Redesigning a minibinder against a Streptomyces L,D-transpeptidase

The surface this binder covers on the Streptomyces L,D-transpeptidase is a stretch of beta strands and their neighbouring loops, with a mix of aromatic, aliphatic and basic side chains. The binder is a 78-residue minibinder built on two helices. All the structures here are modeled, and the effects on binding are estimates that have not been tested experimentally.

Target sequence: MRRLQQRLGVRPADGRATLRTYRFLVADKIRRDPAQRRACPAKPYRITCVDLTRQILWAQSGRRLVFDPVPVRSGRDGLETRRGWQRIYLRHRHHYSTIYHVPMPYAQFFNGGQALHGTRSDLFRSGSGGCVNLAVNDARRLYDLLQKGDRIYLWGTKPGTGG

Starting binder: HSSLSSSERAQKQAEYEALEREEEELDRRYQALEKMFKEFRKQGGQVPPEEKQKAEQEMKELFREFEENNEKFNKLLQ

This is the structural model for those sequences.
């Protein structure tokens, strides 16, 4: 394989770039196929859906997408993101976490110190301290869509964590 | 079953409103503490370490209280 890649001028793929490509393909499959969204409840109100197994977030009202699926990064082993029904109780457009010592742009807290928020860190590497990280632009768009009291449903298990 | 008596509905509404008042107080404390941390960042290394550590501990406790309050909301709404 390496010799074929060298003859074609293709460099070995970066492992992070490979995971990135795969995660976006999964997000696109979820967008195109309603059956891929069945684990998130369908209610007459907006729900932010977080699939911790596939590390994808979207939002829906009923069965209609209101926020297209995007990659996320959730809590690492030992710092798992809380599952189940949650609600947004605090929003801060330009938050700085003194617990995690990082900027948390477009923060929307749903469980103690766990929030949906933007990050410039690599989403396809390791895990967070418990928050659900999004690319900054995705976090901004989500922040502008949601409000205090909006419901979140999280399920599954991030690969490489105990649950 | 799905129906609640008028007394049961009134009790749930009162509990919901009490949780909202608790949350509003937690939010006010959060905003005040966030303003303090914003000021710490402006001052950089001139903030006494003990003052910064105390504020960090207060923030940790505040998020514990948010989590407890949110658990009560989740139980009430289920």

Each variant is made from the best design so far, the incumbent, and compared with it. Every residue mentioned with a number up to 78 is the binder's, and those with higher numbers are the target's.

The first swap is E67G, in helix 2. Glu67 has no contacts to describe, because the starting design has no reliable placement on the target. Predicted binding rises sharply, and this variant becomes the incumbent. Gly67 just grazes target Gly112. Glycine usually costs a helix some stability, so the likely payoff is room: glutamate may have kept the helix from lying close to this target loop.

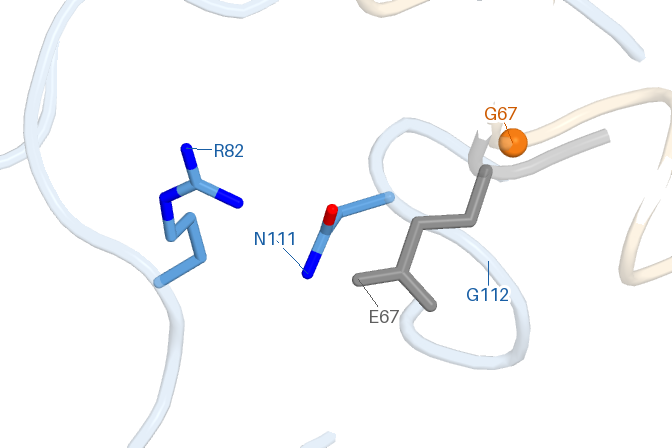
E67G near target Arg82, Asn111 and Gly112, with the old side chain in gray, the new residue in orange and target residues in blue. Dashes in these pictures mark polar contacts in a single prediction; the text goes by what most predictions agree on, which may be fewer bonds.

Next is D27Q/Y30R/F73W. In helix 1, Asp27 forms a salt bridge with target Lys148, while Tyr30 rests against Leu90 and His92 and hydrogen-bonds to His92 and His95. In helix 2, Phe73 lies against target Arg87. Modeled engagement is greatly reduced, and no convincing complex remains. Removing an acid and adding an arginine probably suits this basic area poorly, though the swaps cannot be judged separately.

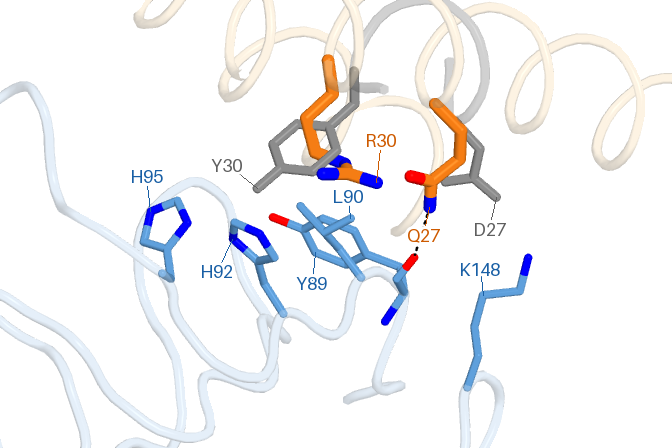
Y30R and D27Q with target Leu90, His92, His95 and Lys148.

F63L/N70F/L77K runs along helix 2. Phe63 sits against target Leu90 and Phe109. Asn70 hydrogen-bonds to Arg87 and to the backbone of Arg87 and Phe110, and also touches Tyr89. Leu77 skims Arg87 and Arg151. For predicted binding, the set is strongly detrimental, leaving the binder's position uncertain. A phenylalanine side chain cannot replace the hydrogen bonds of Asn70, which is one plausible cause.

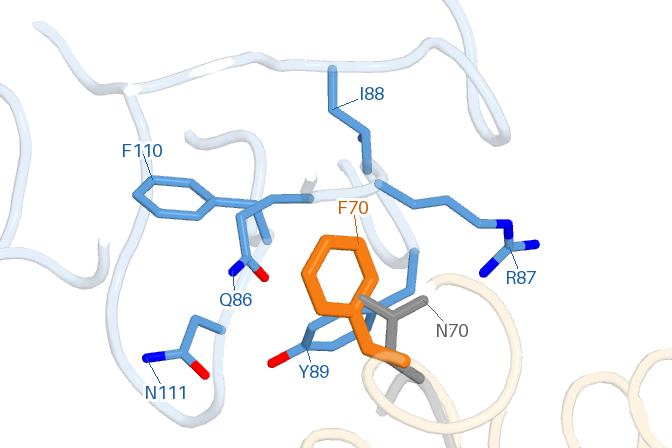
N70F, laid onto the incumbent's pose, with target Arg87, Tyr89 and Phe110.

D27W/Y30Q/F66Q/F73E changes the partners of target Lys148, the histidines and Arg87, along with Phe66, which leans from helix 2 onto target Tyr89 and Leu90. With these swaps, the binder appears to bind far less tightly in the model. It has no dependable pose, perhaps because flexible polar side chains cannot cover the surface as the aromatic rings did.

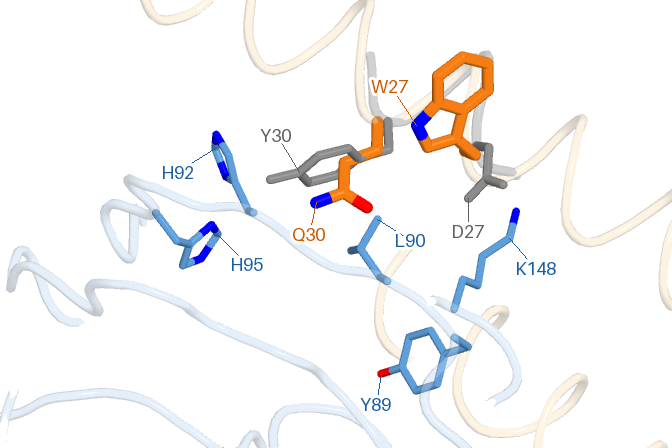
Y30Q and D27W, superimposed on the incumbent's pose, with target Leu90, His92, His95 and Lys148.

E56T replaces a helix 2 glutamate that only brushes target Thr98 and His101. Should this swap be made, recognition is expected to continue about unaltered, so the incumbent stays. Thr56 makes no lasting target contact, and there was presumably little to lose.

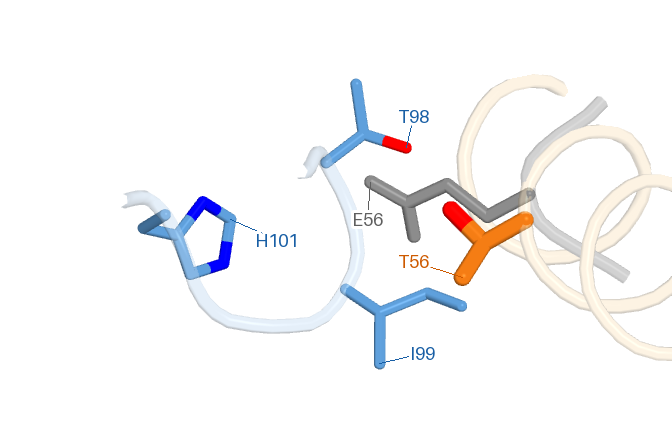
E56T with target Thr98, Ile99 and His101.

F40H changes a helix 1 phenylalanine that has no persistent partner on the target. Binding holds roughly steady, per the model, and the swap is not kept. His40 has no partner either, as expected for a position outside the interface.

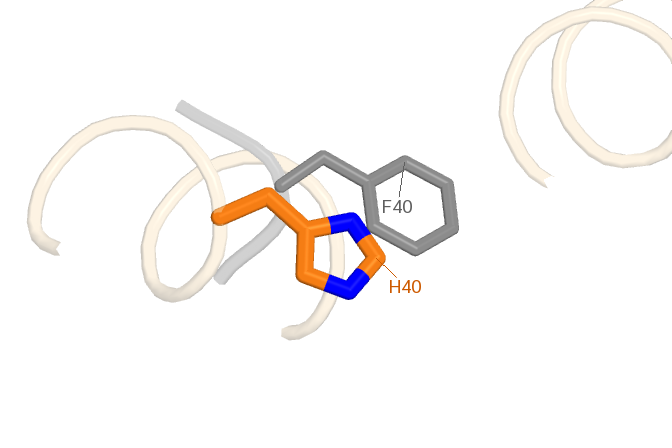
F40H, with no target residue close enough to draw.

In E23D/Y30L/F63Y/F66Y, the old Glu23 in helix 1 forms salt bridges with target Arg87 and Lys148, and the three old aromatics gather around target Leu90. Computed engagement falls far below the incumbent's, with no trustworthy pose. Even conservative swaps can plausibly hurt here: aspartate has less reach, and tyrosine brings a hydroxyl to a nonpolar contact. Leucine also lacks the ring and hydroxyl of Tyr30.

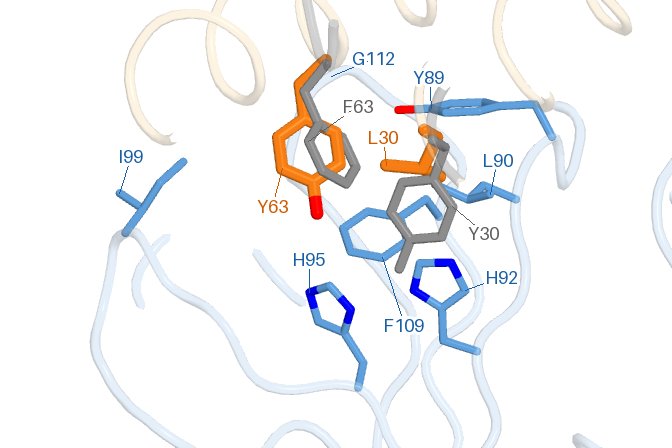
F63Y and Y30L with target Leu90, His92, His95 and Phe109.

K60R swaps a helix 2 lysine that lies against target Ile99. For predicted binding it is essentially neutral, and Lys60 stays. Arg60 rests on the same isoleucine, suggesting that the contact uses the hydrocarbon stem both side chains share.

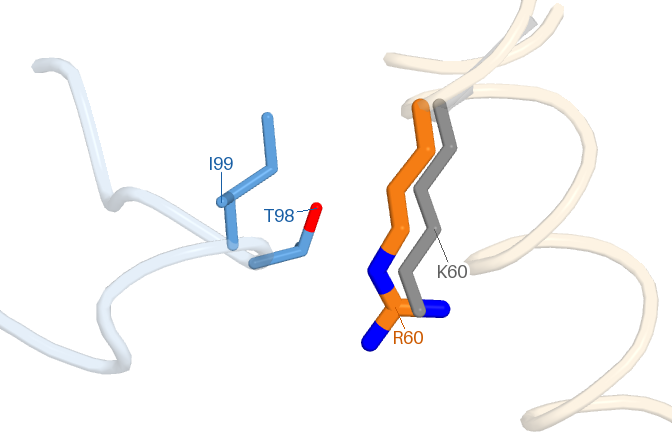
K60R beside target Thr98 and Ile99.

L77T acts near the end of helix 2, where leucine lightly touches target Arg87 and Arg151. With threonine, the binder is predicted to bind much less tightly and can no longer be placed reliably. Such faint contacts do not explain so large a loss. One possibility is that beta-branched threonine destabilizes the end of the helix.

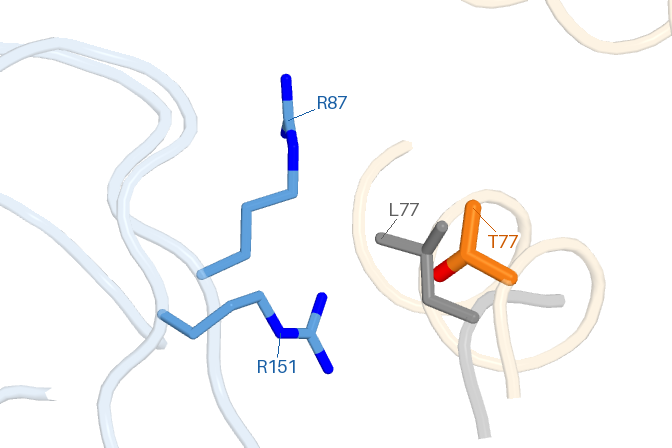
L77T beside target Arg87 and Arg151.

E56Y/F63Q/N70D alters the glancing contact with target Thr98 and His101, the ring on Leu90 and Phe109, and the amide bonded to the target backbone. With these swaps made, recognition is expected to deteriorate badly. No clear binding mode survives. Glutamine is a poor stand-in for a hydrophobic ring, and aspartate lacks asparagine's hydrogen bond donor, so either could contribute.

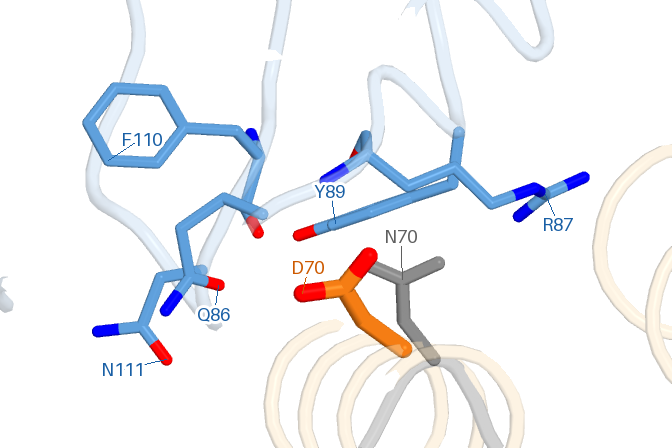
N70D, laid onto the incumbent's pose, with target Arg87, Tyr89 and Phe110.

E23Q/F66W/E71Q involves Glu23, paired with target Arg87 and Lys148; Phe66, against Tyr89 and Leu90; and Glu71, which forms a salt bridge from helix 2 to Arg82. Binding drops steeply, per the model, and the pose is unresolved. Neutralizing both acids probably weakens attraction to these basic residues, and tryptophan may be too bulky.

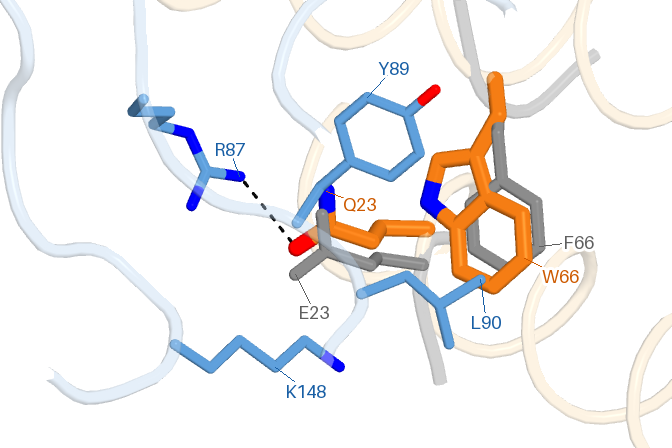
E23Q and F66W with target Arg87, Tyr89, Leu90 and Lys148.

Y30L/F63Y/N70F/N74V changes two rings beside target Leu90, the backbone-binding Asn70, and Asn74, a helix 2 residue that grazes target Trp85, Gln86 and Arg87. Predicted engagement is much reduced, with no credible docked arrangement. Losing the hydrogen bonds of Tyr30 and Asn70 is a reasonable explanation, but no individual swap is isolated.

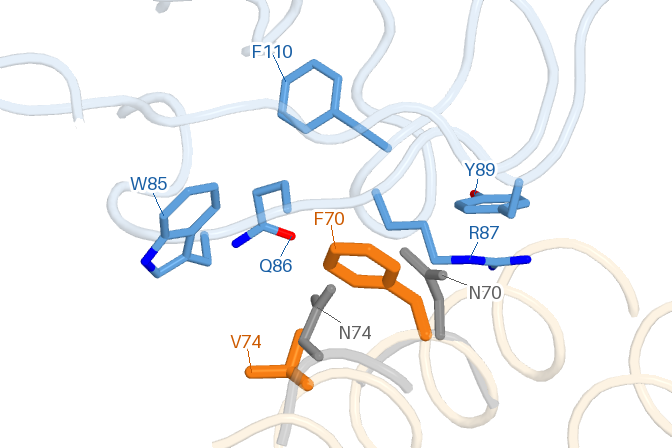
N70F and N74V, overlaid on the incumbent's pose, with target Trp85, Gln86, Arg87 and Tyr89.

F63V changes only the ring that meets target Leu90 and Phe109. For modeled binding it is severely detrimental, and the binder loses its defined placement. Here the effect belongs to one position. Valine is probably too short to fill the space and is less comfortable in a helix. The earlier sets with leucine, tyrosine or glutamine here are consistent with a preference for phenylalanine.

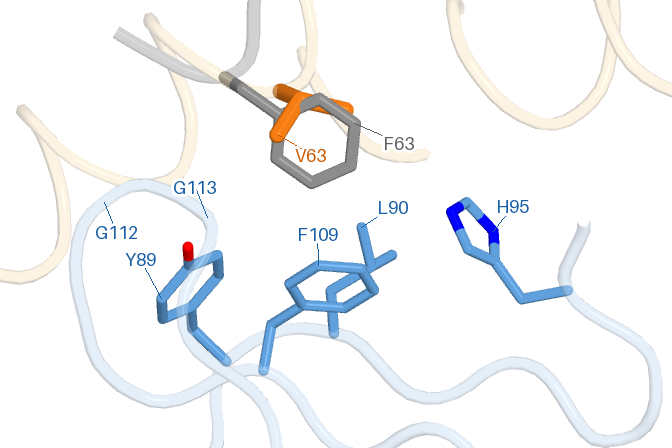
F63V with target Leu90, Phe109, Gly112 and Gly113.

L77Q returns to the leucine at the edge of target Arg87 and Arg151. With glutamine, the binder appears to bind less tightly in the model, a plain loss but smaller than with threonine. Gln77 skims the same arginines, so the contacts offer no explanation. Helix preference would fit, since glutamine generally falls between leucine and threonine. The incumbent still carries only E67G.

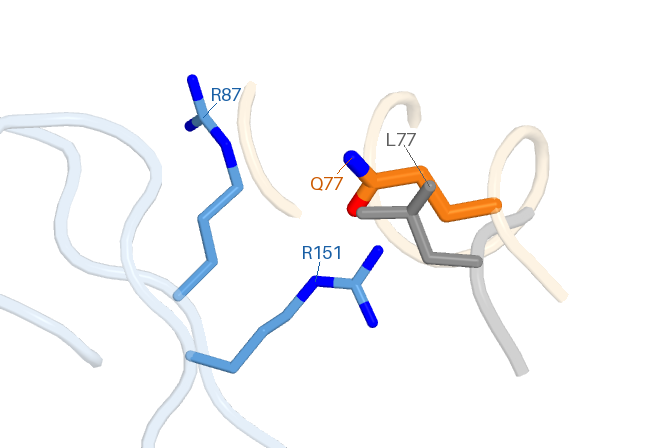
L77Q beside target Arg87 and Arg151.

E34Y/F37E/E56T starts from Glu34 against target His92 and Phe37 against Thr98, both in helix 1, plus Glu56 brushing Thr98 and His101. Should these swaps be made, recognition is predicted to improve, and all three enter the incumbent. Tyr34 lies against target His92 and His95 and hydrogen-bonds to the backbone of His94 and Tyr96. Glu37 keeps the Thr98 contact and adds a hydrogen bond to it, Thr56 grazes Thr98, and Phe63 now also reaches target Gly112. Since E56T alone was neutral, the new helix 1 interactions are the likelier source, though their shares are unknown.

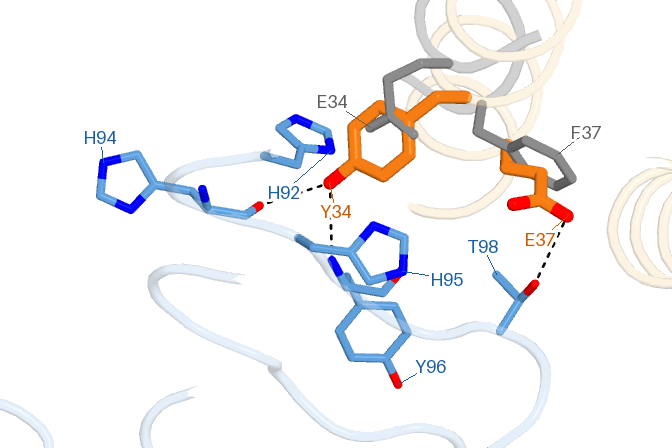
E34Y and F37E with target His92, His94, His95, Tyr96 and Thr98.

In E17R/M36I/G45D/N74V, Glu17 and Met36 in helix 1 and Gly45 in a loop have no regular target contact. Asn74 by now touches and hydrogen-bonds to target Gln86. Binding rises, per the model, and all four swaps are carried forward. Val74 nestles against target Trp85 and Gln86, the other three still lack steady contacts, and Thr56 gains a hydrogen bond to Thr98. Nonpolar contact with the tryptophan may explain the gain, but indirect help from the other swaps cannot be excluded. N74V also appeared in an earlier losing set, so a poor combination need not disqualify each member.

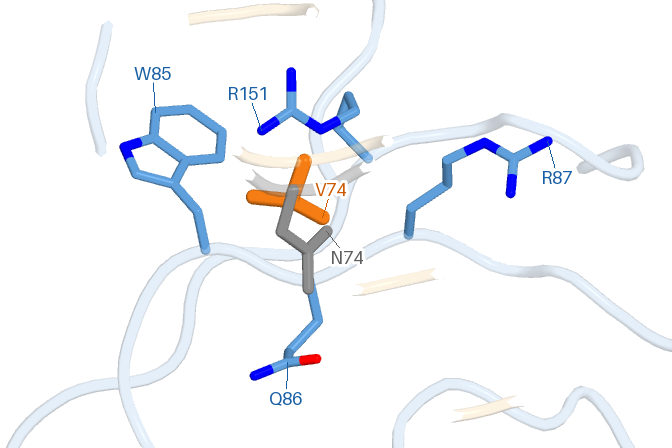
N74V with target Trp85, Gln86, Arg87 and Arg151.

E23W/F63V/F66I/Q78M replaces the acid bridging target Arg87 and Lys148, both phenylalanines on Leu90, and the terminal Gln78, which lightly meets Trp85 and Arg151. Computed engagement is far lower than the incumbent's, and no firm pose emerges. F63V was already very damaging alone, and removing the salt bridges and another ring may compound it.

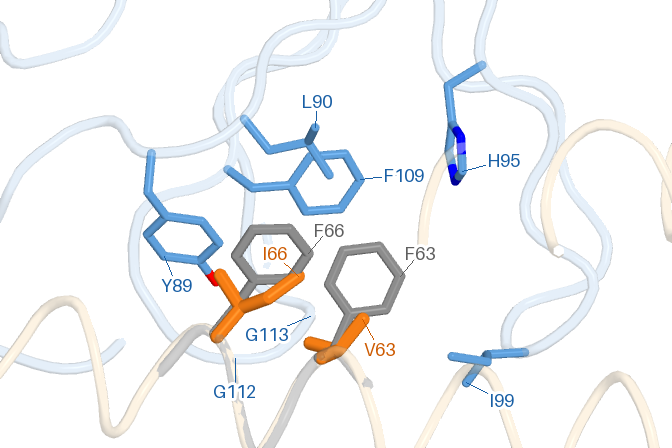
F63V and F66I, laid onto the incumbent's pose, with target Tyr89, Leu90 and Phe109.

E23Q/F73Y/V74F/Q78R changes the same Glu23 and Gln78, plus Phe73 on target Arg87 and Val74 on Trp85 and Gln86. For predicted binding, the combination is strongly detrimental, although a pose remains. Gln23 only brushes target Arg87, Tyr89 and Lys148, Tyr73 stays on Arg87, Phe74 spreads onto Arg87 and Arg151 as well, and Arg78 has no stable contact. Elsewhere, Asp27 gains a salt bridge to target Lys148 and Asn70 a hydrogen bond to Gln86, while Tyr34 loses its bond to the His94 backbone. The added contacts apparently fail to compensate, perhaps because the charge of Glu23 matters more or because Phe74 shifts the fit.

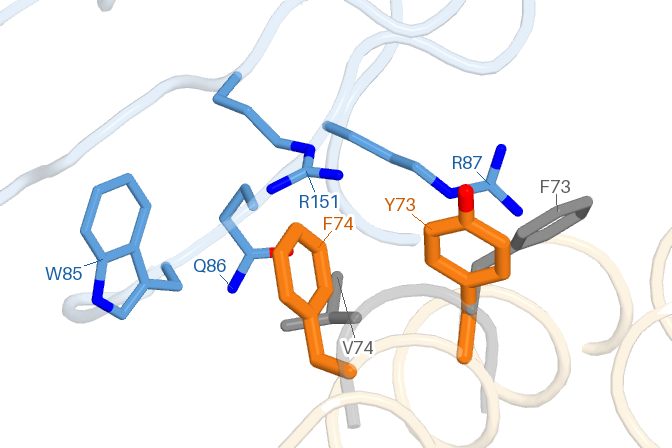
V74F and F73Y with target Trp85, Gln86, Arg87 and Arg151.

The best design overall is E17R/E34Y/M36I/F37E/G45D/E56T/E67G/N74V. It has a confidently modeled interface and is predicted to bind far better than the start.

Final binder: HSSLSSSERAQKQAEYRALEREEEELDRRYQALYKIEKEFRKQGDQVPPEEKQKATQEMKELFREFGENNEKFVKLLQ

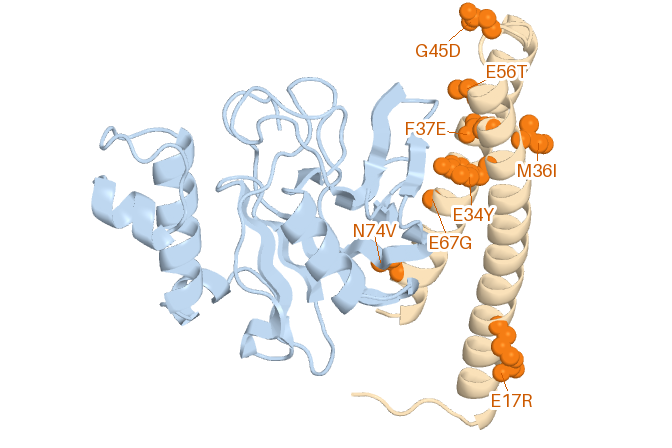
The whole final complex, with the target in pale blue, the binder in pale orange and side chains that differ from the start as orange spheres.

What the predictions favor is an aromatic core around target Tyr89, Leu90 and Phe109, supplied by binder Tyr30, Phe63 and Phe66, with glycine rather than glutamate at 67 beside the Gly112 loop. Around that core they favor side chains that both pack and hydrogen-bond: Tyr30 and Tyr34 at the target's histidines, Glu37 and Thr56 at Thr98 and Ile99, and Asn70 at Arg87 and Tyr89. Glutamates at 23 and 71 complement target Arg87, Lys148 and Arg82, while Phe73 covers Arg87 and a compact Val74 meets Trp85. At the rim, binder Arg41 rests on target Tyr96, and either lysine or arginine serves at 60.

Single swaps give the firmest advice, which is to keep Gly67, Phe63 and Leu77, even though Leu77 hardly reaches the target. The combined swaps argue, less specifically, against neutralizing the interface glutamates, resizing or adding polarity to the core rings, and giving up the amide of Asn70.